The target is a GP-PDE domain-containing protein from an unclassified Candidatus Omnitrophota bacterium.
Target sequence: MVELDVQVTLDGRLVIFHDKRLERTTDGRGVLTHTRYADAARLDAGGWFHPRFSGERILLVSQALRRIPPRMGVNLELKRTAAPRPLIRRLLRLLRHVPKQRRILLSSFDPGLIRLAASSRRPRALICRAQPDRSLRQAIRLGCAAWHPFHTLVTPRRVAAAHAAGLRVHAWTVDEVRAARRLTRMGVDGIFTNDPARLARISR
Starting binder, a nanobody, with residues numbered straight along the chain: EVQLQASGGGLVQAGGSLRLSCAASRSLSDLLVMGWYRQAPGKQRELVASILRAGIIFYPDSVKGRFAISRDNAENTVYLQMNSLKPEDTAVYYCNTIDDSLEQFWGQGTQVTVSS

Predicted starting complex, target first:
Amino acid sequence: MVELDVQVTLDGRLVIFHDKRLERTTDGRGVLTHTRYADAARLDAGGWFHPRFSGERILLVSQALRRIPPRMGVNLELKRTAAPRPLIRRLLRLLRHVPKQRRILLSSFDPGLIRLAASSRRPRALICRAQPDRSLRQAIRLGCAAWHPFHTLVTPRRVAAAHAAGLRVHAWTVDEVRAARRLTRMGVDGIFTNDPARLARISR
Amino acid sequence: EVQLQASGGGLVQAGGSLRLSCAASRSLSDLLVMGWYRQAPGKQRELVASILRAGIIFYPDSVKGRFAISRDNAENTVYLQMNSLKPEDTAVYYCNTIDDSLEQFWGQGTQVTVSS
């Protein structure tokens, strides 16, 4: 499963972009939600990383989905935004055109976005960096299919509670084999990693 | 601290039905999840049904369509209606709850035996 960071432009287009502002990872300036898609699409999104990637552009979510093999699951991370309802409206419209068989997971740090996304009828996950008990209770109340804690927040008690409520547990970001094995023994259902080849011998 | 009292187990022929009950020592509105697990000899304990405070219900595929979980908030009791029973449903059945502190509490088991 591949993860994509989803945001919405001023004119309601869904794009793959991590930050709220354009400056760190593009040659543009300003807040993405205050930028029209046509303007965002002209920016260089690759040169910040390395000059050989100059000319890479901010993609629409629809463009990214066409590039990803249909059998590959996709995790759409809905980034916190000043425009949650426009984001969700456009997301629902997009998803009507995606086959039901395609594995799409909707995740977010923002429980409000997860709540608004309920009408998509796609599985949803709440991502957690802090306050794990509160976050897990929220995931349960929201009817999430999964809970995505930062790996240091995982305990056997929390895994047991998630499973009792019908939630899968996916820990992030796990790049060390020892940590991955420990989490698997606790009953974690999967891990997110920056180095999947290094961890290839460990079951998800 | 929550005490759970499970009852309603017994012997039944294949194709038959049983209803399990689990009485809780606290209001069900104070509990996050109520659930039923089963454990057959030599196997790990597995979830067969759960009901959340808000009324959301979960079943694994092995029992979906045959088992129904329900609750009576006035009696602080959760039920498991088991229909179309099969010999492979033979197990000790346990009720379980999780409170708002995410602490887990288990009832005593009740034996269900399904004869062929």
């Amino acid at each position: 499963m591949v993860e994509l960071d989803v945001q919405v432009t001023l004119d309601g287009r869904l794009v793959i972009f991590h930050d709220k502002r354009l400056e760190r990872t593009t040659d543009g300036r300003g807040v993405l939600t205050h930028t029209r898609y046509a303007d965002a699409a002209r920016l260089d999104a690759g040169g910040w990383f390395h000059p050989r990637f100059s000319g890479e552009r901010i993609l629409l979510v629809s463009q990214a989905l066409r590039r990803i093999p249909p059998r590959m699951g996709v995790n759409l991370e809905l980034k916190r935004t000043a425009a949650p309802r426009p984001l969700i409206r456009r997301l629902l419209r997009l998803l009507r055109h995606v086959p039901k068989q395609r594995r799409i997971l909707l995740s977010s740090f923002d429980p409000g976005l997860i709540r608004l996304a309920a009408s998509s009828r796609r599985p949803r996950a709440l991502i957690c960096r802090a306050q794990p008990d509160r976050s897990l209770r929220q995931a349960i109340r929201l009817g999430c299919a999964a809970w995505h804690p930062f790996h240091t927040l995982v305990t056997p008690r929390r895994v047991a509670a998630a499973h009792a409520a019908g939630l899968r547990v996916h820990a992030w970001t796990v790049d060390e084999v020892r940590a991955a094995r420990r989490l698997t023994r606790m009953g974690v259902d999967g891990i997110f990693t920056n180095d999947p080849a290094r961890l290839a011998r460990i079951s998800r | 601290e929550v005490q759970l009292q499970a009852s309603g187990g017994g012997l039944v022929q294949a194709g038959g039905s049983l209803r399990l009950s689990c009485a809780a020592s606290r209001s069900l509105s104070d509990l996050l999840v109520m659930g039923w697990y089963r454990q057959a000899p030599g196997k790990q304990r597995e979830l067969v049904a759960s009901i959340l405070r808000a009324g959301i219900i979960f079943y694994p595929d092995s029992v979906k369509g045959r088992f129904a979980i329900s609750r009576d908030n006035a009696e602080n009791t959760v039920y498991l209606q088991m229909n179309s029973l099969k010999p492979e449903d033979t197990a000790v059945y346990y009720c379980n709850t999780i409170d708002d502190s995410l602490e887990q509490f288990w009832g005593q088991g009740t034996q269900v035996t399904v004869s062929s």
Every structure and every outcome below is computed: what is given is a predicted change in binding, and nobody has measured it.

Q: Glu103 of the binder sits in CDR3, the third binding loop, where its negative side chain forms a salt bridge with the target's positive Arg157. The first mutant shortens that side chain by one carbon and keeps the charge. Categorise Glu103→Asp by its predicted effect: affinity-enhancing, affinity-reducing, or affinity-neutral.

A: Affinity-neutral, by prediction. The mutant comes out about level with the starting design, which stays on as the current lead. Asp103 now makes only slight contact with Arg157, probably because the shorter side chain reaches less far. Elsewhere, the binder's Leu47, a framework residue, picks up a contact with the target's Ala164. The modelled salt bridge can evidently weaken without a visible cost.

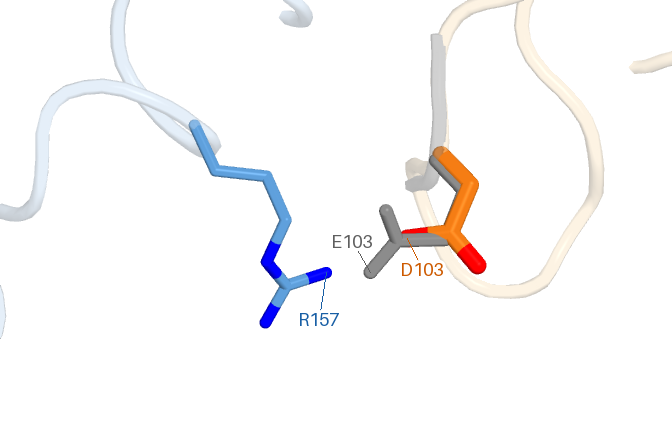
Glu103→Asp beside the target's Arg157, with the old side chain in gray, the new one in orange and the target's residue in blue. Throughout, dashed lines are the polar contacts of just the one model drawn; only those that persist from model to model count as bonds in the text.

Q: One position back in CDR3, the binder's Leu102 rests against Asp133, Leu136 and Ala161 of the target. This swap replaces it with a larger, aromatic side chain. I'd be very thankful if you could tell me whether the Leu102→Phe mutant is predicted to lose or gain affinity relative to the current lead.

A: It is predicted to gain affinity, and it becomes the current lead. Phe102 keeps all three of Leu102's contacts and adds the target's Arg137 and Arg157. One contact goes missing elsewhere, between the binder's Val33 and the target's Ala165. The likely reason for the gain is size: a bigger nonpolar side chain covers more of the target, including the carbon-rich stretches of the two arginines.

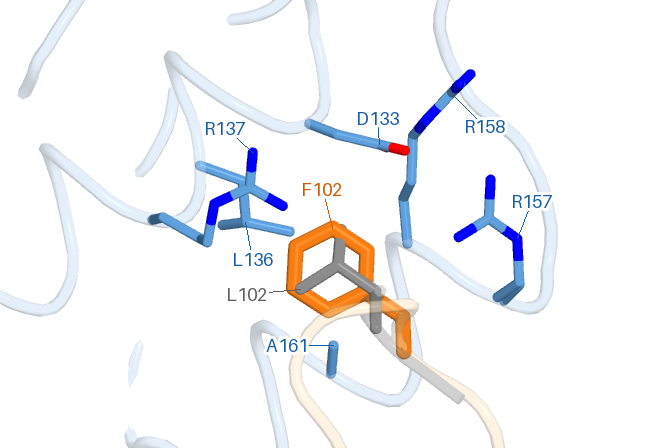
Leu102→Phe among the target's Asp133, Leu136, Arg137, Arg157, Arg158 and Ala161.

Q: Val33 lies in CDR1, the first binding loop. In the current lead it touches the target's Ala164, having lost its contact with Ala165 in the previous swap. The next mutant adds one carbon to this side chain. Can Val33→Ile be regarded as beneficial for the predicted engagement of the target?

A: Yes, it is predicted to be beneficial, and Ile33 is carried forward in a new current lead. The isoleucine touches both Ala164 and Ala165, so the missing contact is back. Alanine side chains are small and nonpolar, and a slightly larger nonpolar partner probably fills the space beside them better than valine does.

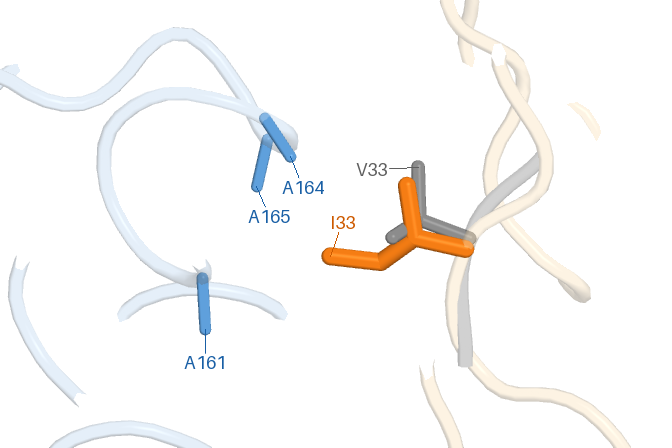
Val33→Ile beside the target's Ala161, Ala164 and Ala165.

Q: Asp100, in CDR3, holds the target's Arg137 through a hydrogen bond made by its own backbone. Its side chain also carries a negative charge, which this swap exchanges for a neutral amide of larger size. I hope you don't mind my asking, but does Asp100→Gln reduce how well the binder is predicted to hold onto the target?

A: Yes, the predicted hold is reduced, and the current lead stays as it is. The backbone hydrogen bond to Arg137 survives, as a bond that does not depend on the side chain can. What disappears from the listed contacts is one between the binder's Leu52 and the target's Ile140. A plausible further cost is the lost negative charge, which suits a neighbourhood containing a positive arginine.

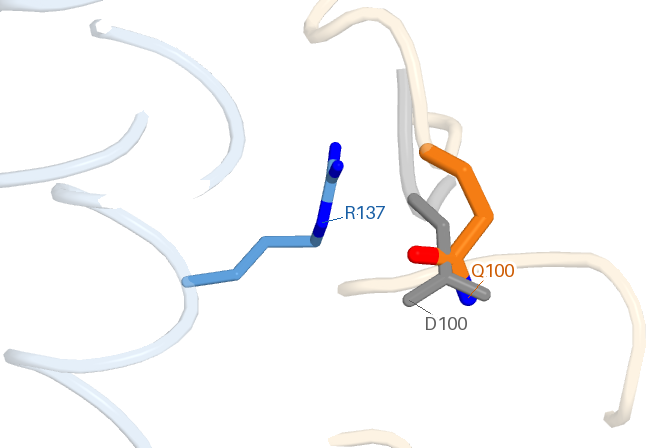
Asp100→Gln beside the target's Arg137.

Q: Back to position 102, where the current lead has Phe102 lying against the target's Asp133, Leu136, Arg137, Arg157 and Ala161. This mutant puts a long, positively charged side chain there. Weaker or stronger, by prediction: the binder with Phe102→Lys?

A: Weaker, and by a large margin. The model no longer places this mutant on the target with any confidence, so there are no new contacts to describe, and the current lead is kept. Charge offers a likely explanation: lysine brings a positive group towards Arg137 and Arg157, which are positive too, and it gives up the broad nonpolar surface of phenylalanine.

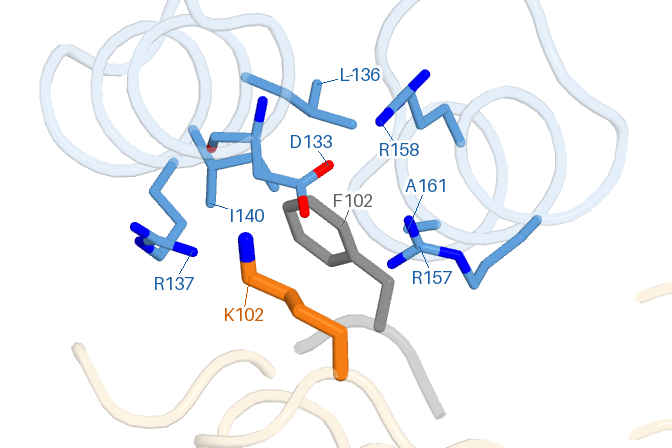
Phe102→Lys, laid onto the earlier design's pose, near the target's Asp133, Leu136, Arg137, Ile140, Arg157, Arg158 and Ala161.

Q: Ser101 sits between Asp100 and Phe102 in CDR3. It reaches the target's Arg157 through a hydrogen bond from its backbone, and no contact is listed for its side chain. The swap removes that side chain altogether. Would the Ser101→Gly mutant be a stronger or a weaker candidate for binding the target, as predicted?

A: Neither; it seems equivalent, so the current lead does not change. Gly101 makes the same backbone hydrogen bond to Arg157. Since the bond never relied on the serine side chain, removing that side chain probably takes away little that matters to the modelled interface.

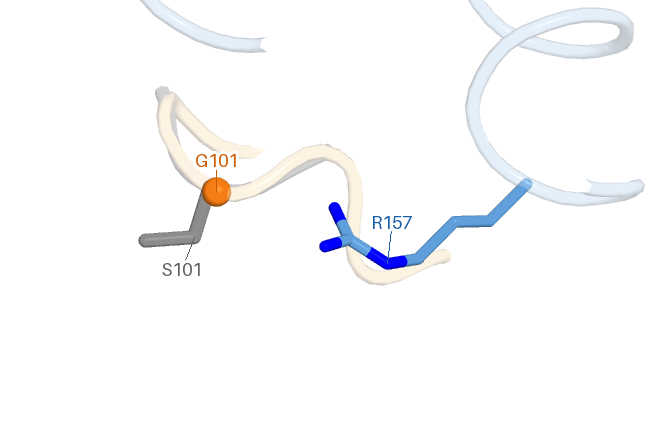
Ser101→Gly beside the target's Arg157.

Q: Ser50 belongs to CDR2, the second binding loop. Its small side chain makes a hydrogen bond to the backbone of the target's Ala164. The next mutant introduces a somewhat larger side chain with a negative charge. Categorise Ser50→Asp by its predicted effect: affinity-enhancing, affinity-reducing, or affinity-neutral.

A: Affinity-reducing, and the predicted loss is large. No trustworthy placement of the mutant on the target emerges, and the current lead stands. The surroundings include small nonpolar alanines, so a likely reason is that a bulkier, charged group is poorly accommodated where a small neutral one fits. With no reliable pose, that remains an inference.

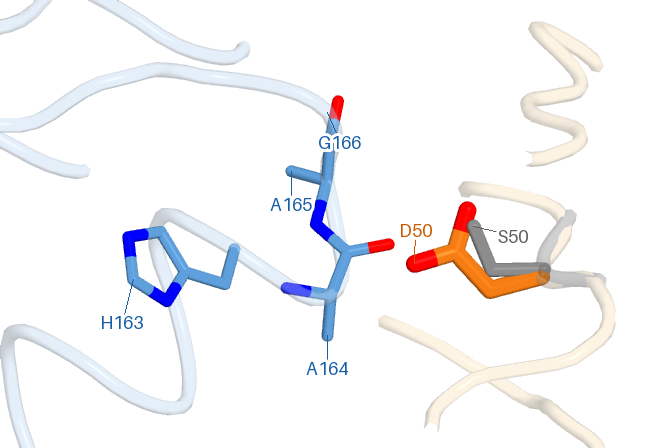
Ser50→Asp, laid onto the earlier design's pose, near the target's His163, Ala164, Ala165 and Gly166.

Q: Phe58, also in CDR2, rests on the target's Gly166, a loop residue with no side chain of its own. This swap keeps the aromatic ring and adds a hydroxyl group. I'd be very thankful if you could tell me whether the Phe58→Tyr mutant is predicted to lose or gain affinity relative to the current lead.

A: Neither gain nor loss is predicted, and the current lead remains. Tyr58 rests on Gly166 just as Phe58 does, and no new partner appears for the hydroxyl. The ring that makes the contact is common to both residues, which probably explains why so little changes.

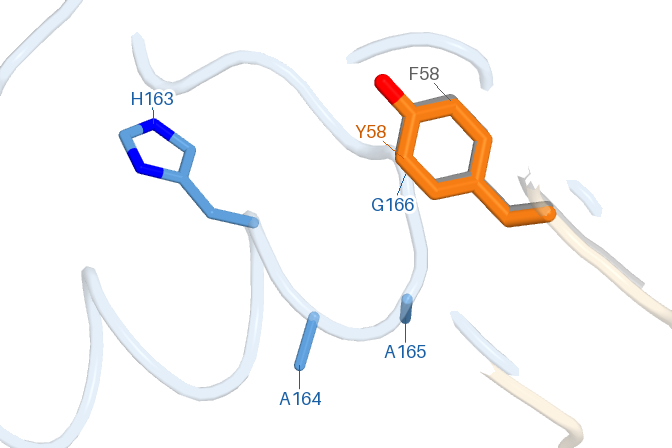
Phe58→Tyr near the target's His163, Ala164, Ala165 and Gly166.

Q: Met34 is next to Ile33 in CDR1, but it has no steady contact with the target. The swap exchanges one nonpolar side chain for another of similar size. Can Met34→Leu be regarded as beneficial for the predicted engagement of the target?

A: No, it is predicted to be inconsequential, and the current lead stays in place. Leu34 has no steady contact with the target either. The salt bridge between the binder's Glu103 and the target's Arg157 is listed for this mutant, though not for the lead it is compared with, and the ranking does not move with it. A similar nonpolar residue away from the contact surface would be expected to change little.

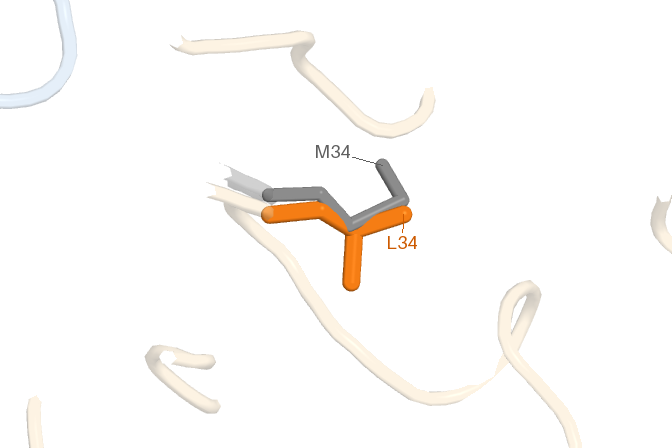
Met34→Leu, with no target residue close enough to be drawn.

Q: Position 102 comes up again. Phe102 of the current lead touches Asp133, Leu136, Arg137, Arg157 and Ala161 of the target, and this mutant differs from it by a single hydroxyl group on the ring. I hope you don't mind my asking, but does Phe102→Tyr reduce how well the binder is predicted to hold onto the target?

A: Yes, the predicted hold is reduced, and heavily; the current lead is retained. The contacts alone would not suggest it. Tyr102 gains a hydrogen bond to the backbone of Asp133, still touches Asp133, Leu136, Arg157 and Ala161, and adds Arg158, while the Glu103 salt bridge to Arg157 is present. The listed losses are Arg137 at this position and the contact between the binder's Ile33 and the target's Ala165. These look too modest to account for so large a drop. Perhaps the added polar group sits badly in a mostly nonpolar contact, but that is only a guess.

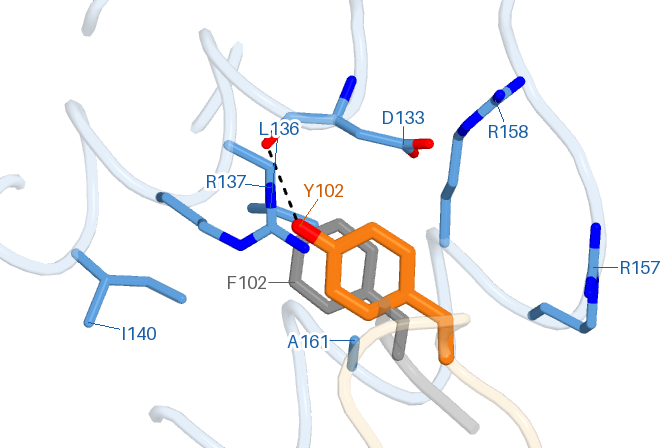
Phe102→Tyr among the target's Asp133, Leu136, Arg137, Ile140, Arg157, Arg158 and Ala161.

Q: Ser101 of the current lead still holds the target's Arg157 by a backbone hydrogen bond. Where an earlier mutant stripped this side chain away, the present one installs a large aromatic one. Weaker or stronger, by prediction: the binder with Ser101→Tyr?

A: Neither. The mutant ranks about level, and the current lead is unchanged. Tyr101 keeps the backbone hydrogen bond to Arg157, and its big side chain adds no listed contact. Together with the glycine result, this suggests that the side chain at 101 has little part in the modelled interface, whatever its size.

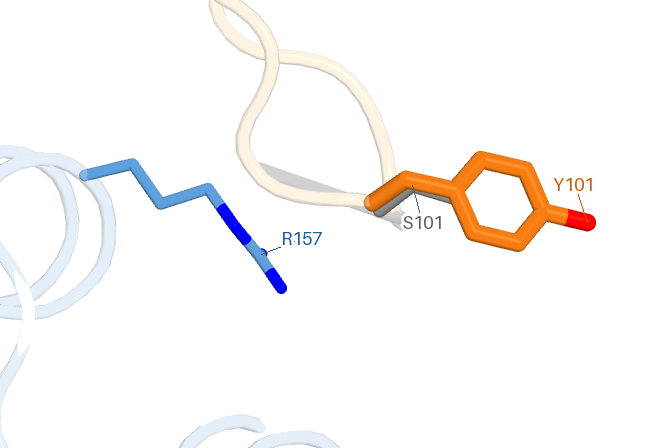
Ser101→Tyr beside the target's Arg157.

Q: Phe58, in CDR2, rests on the target's Gly166. This swap trades the aromatic ring for a smaller, branched nonpolar side chain. Would the Phe58→Val mutant be a stronger or a weaker candidate for binding the target, as predicted?

A: Neither; it seems equivalent, and the current lead carries on. Val58 touches Gly166 and also Ala165. Two contacts drop out elsewhere: the binder's Leu47 with Ala164, and its Leu52 with Ile140. Small gains and losses of nonpolar contact may roughly cancel here.

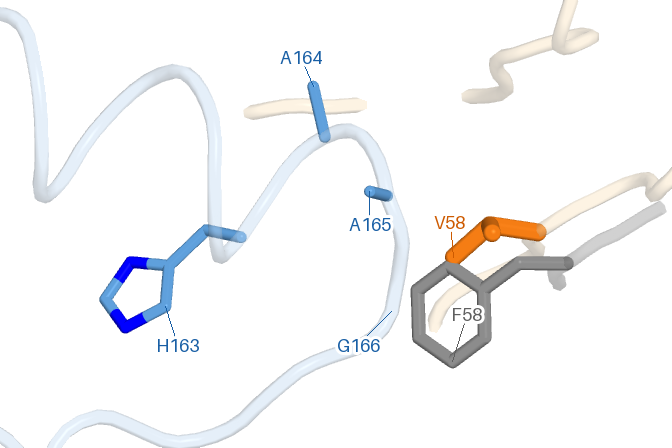
Phe58→Val near the target's His163, Ala164, Ala165 and Gly166.

Q: Leu52, in CDR2, lies against the target's Ile140 and Ala165. The mutant replaces it with a nonpolar side chain one carbon shorter and branched closer to the backbone. Categorise Leu52→Val by its predicted effect: affinity-enhancing, affinity-reducing, or affinity-neutral.

A: Affinity-enhancing, by prediction, and Val52 joins the current lead. The smaller residue still touches both Ile140 and Ala165. In addition, the binder's Asp100 now lies against the target's Arg137. Valine may simply be a neater fit in this nonpolar spot, although the contacts at position 52 itself do not show why it should do better.

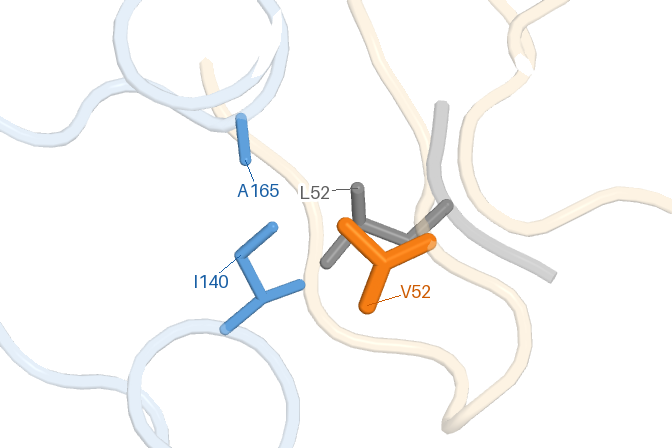
Leu52→Val beside the target's Ile140 and Ala165.

Q: With Val52 in place, Phe58 still rests on the target's Gly166. This time a small, polar side chain takes over from the aromatic ring. I'd be very thankful if you could tell me whether the Phe58→Asn mutant is predicted to lose or gain affinity relative to the current lead.

A: Neither gain nor loss is predicted, so the current lead keeps its phenylalanine. Asn58 maintains the contact with Gly166. A glycine offers no side chain to grip, which may be why a polar residue serves about as well as an aromatic one.

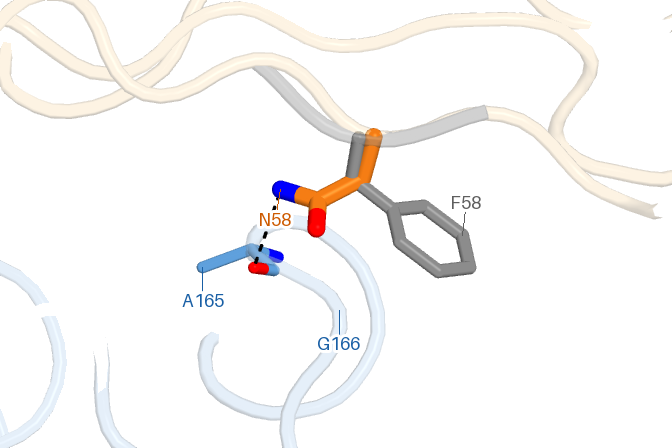
Phe58→Asn beside the target's Ala165 and Gly166.

Q: The tyrosine swap at position 58 returns, now on a lead that carries Val52. The residue it replaces, Phe58, touches Gly166 of the target as before. Can Phe58→Tyr be regarded as beneficial for the predicted engagement of the target in this new setting?

A: No, it is again predicted to be inconsequential, and the current lead is kept. Tyr58 contacts Gly166 as the phenylalanine does. The hydroxyl still finds no listed partner, so the change at position 52 does not seem to alter what is asked of position 58.

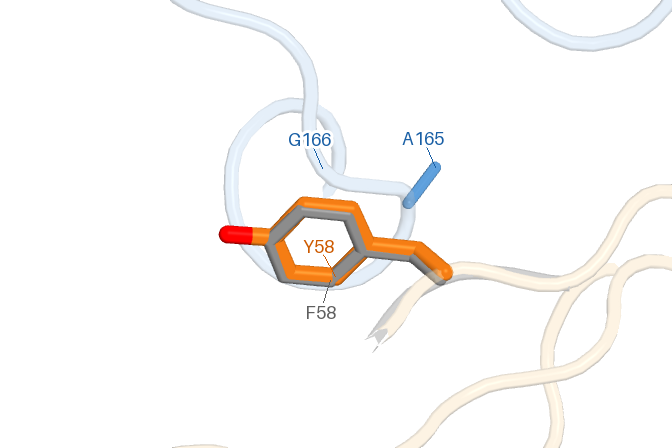
Phe58→Tyr, on the lead with Val52, beside the target's Ala165 and Gly166.

Q: Glu103 of the current lead forms its salt bridge with the target's Arg157. The first mutant kept the negative charge at this position; this one removes it, leaving a small, neutral, polar side chain. I hope you don't mind my asking, but does Glu103→Thr reduce how well the binder is predicted to hold onto the target?

A: No, the predicted hold is essentially unaffected, though it is no firmer either, and the current lead stays. Thr103 has no steady contact with the target, so the salt bridge is gone at no apparent cost. Charged pairs at a surface often bring little net gain, since each partner also interacts well with water, and that may apply here.

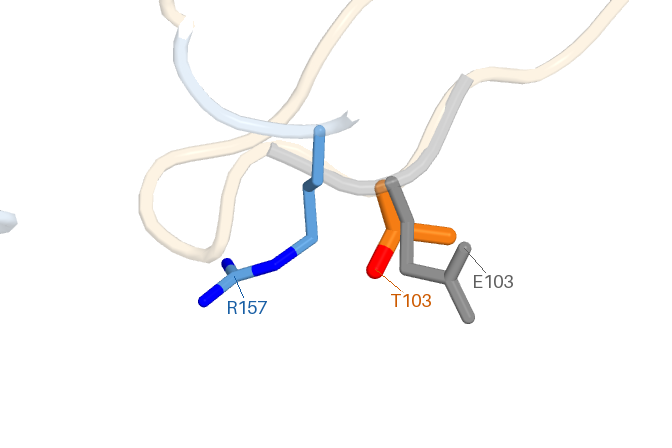
Glu103→Thr beside the target's Arg157.

Q: Ile33, in CDR1, now touches Ala161, Ala164 and Ala165 of the target. The last mutant puts a larger, aromatic side chain in its place. Weaker or stronger, by prediction: the binder with Ile33→Phe?

A: Weaker, and by a wide margin. The model finds no dependable placement for this mutant, so no new contacts can be read, and the current lead stands. Size is the probable culprit: one extra carbon is welcome beside these alanines, but a whole ring may be too much for the space.

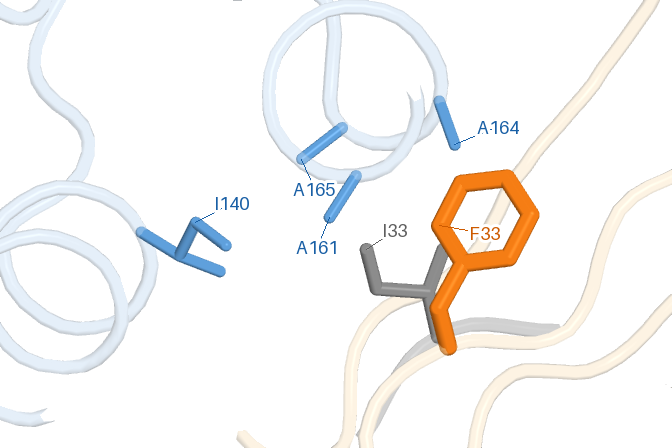
Ile33→Phe, laid onto the earlier design's pose, near the target's Ile140, Ala161, Ala164 and Ala165.

The best design overall is therefore the lead that carries Leu102→Phe, Val33→Ile and Leu52→Val. It is predicted to bind far better than the starting design, and its modelled interface is a confident one.
Final sequence: EVQLQASGGGLVQAGGSLRLSCAASRSLSDLLIMGWYRQAPGKQRELVASIVRAGIIFYPDSVKGRFAISRDNAENTVYLQMNSLKPEDTAVYYCNTIDDSFEQFWGQGTQVTVSS

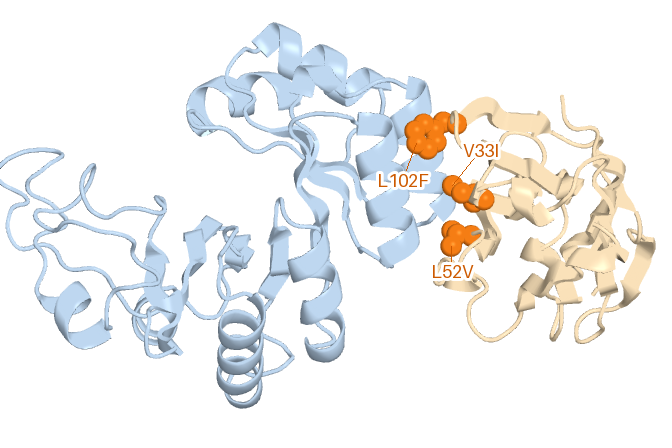
The whole final complex, with the target in pale blue, the binder in pale orange, and the side chains that differ from the start as orange spheres.

What this target wants from a binder, as far as the predictions go, is a close nonpolar fit backed by a few well-placed polar groups. Position 102 matters most clearly. The predictions favor phenylalanine there, spread over Asp133, Leu136, Ala161 and the neighbouring arginines. Leucine does less well, while lysine and tyrosine are both heavily penalised, so the advice is to keep this side chain large, aromatic and free of polar groups, even though the tyrosine result is not really explained.

Position 33 faces small alanines and favors a mid-sized branched nonpolar residue: isoleucine improves on valine, and phenylalanine appears to overshoot. Position 52, against Ile140 and Ala165, favors valine over leucine, the only two residues compared there.

Two polar positions deserve caution, each on the evidence of one mutant. Ser50 seems best left small and uncharged, as its side chain bonds to the backbone of Ala164. Asp100 seems better than glutamine near Arg137, even though its backbone bond survives the swap.

Other positions leave more freedom. At 101, glycine and tyrosine both match serine, because the contact there comes from the backbone. At 58, tyrosine, valine and asparagine all match phenylalanine against Gly166. At 103, the salt bridge to Arg157 can be weakened or lost without a predicted penalty. At 34, away from the target, leucine matches methionine. Such positions could be chosen for other needs, such as solubility, with the predicted binding checked again after each change.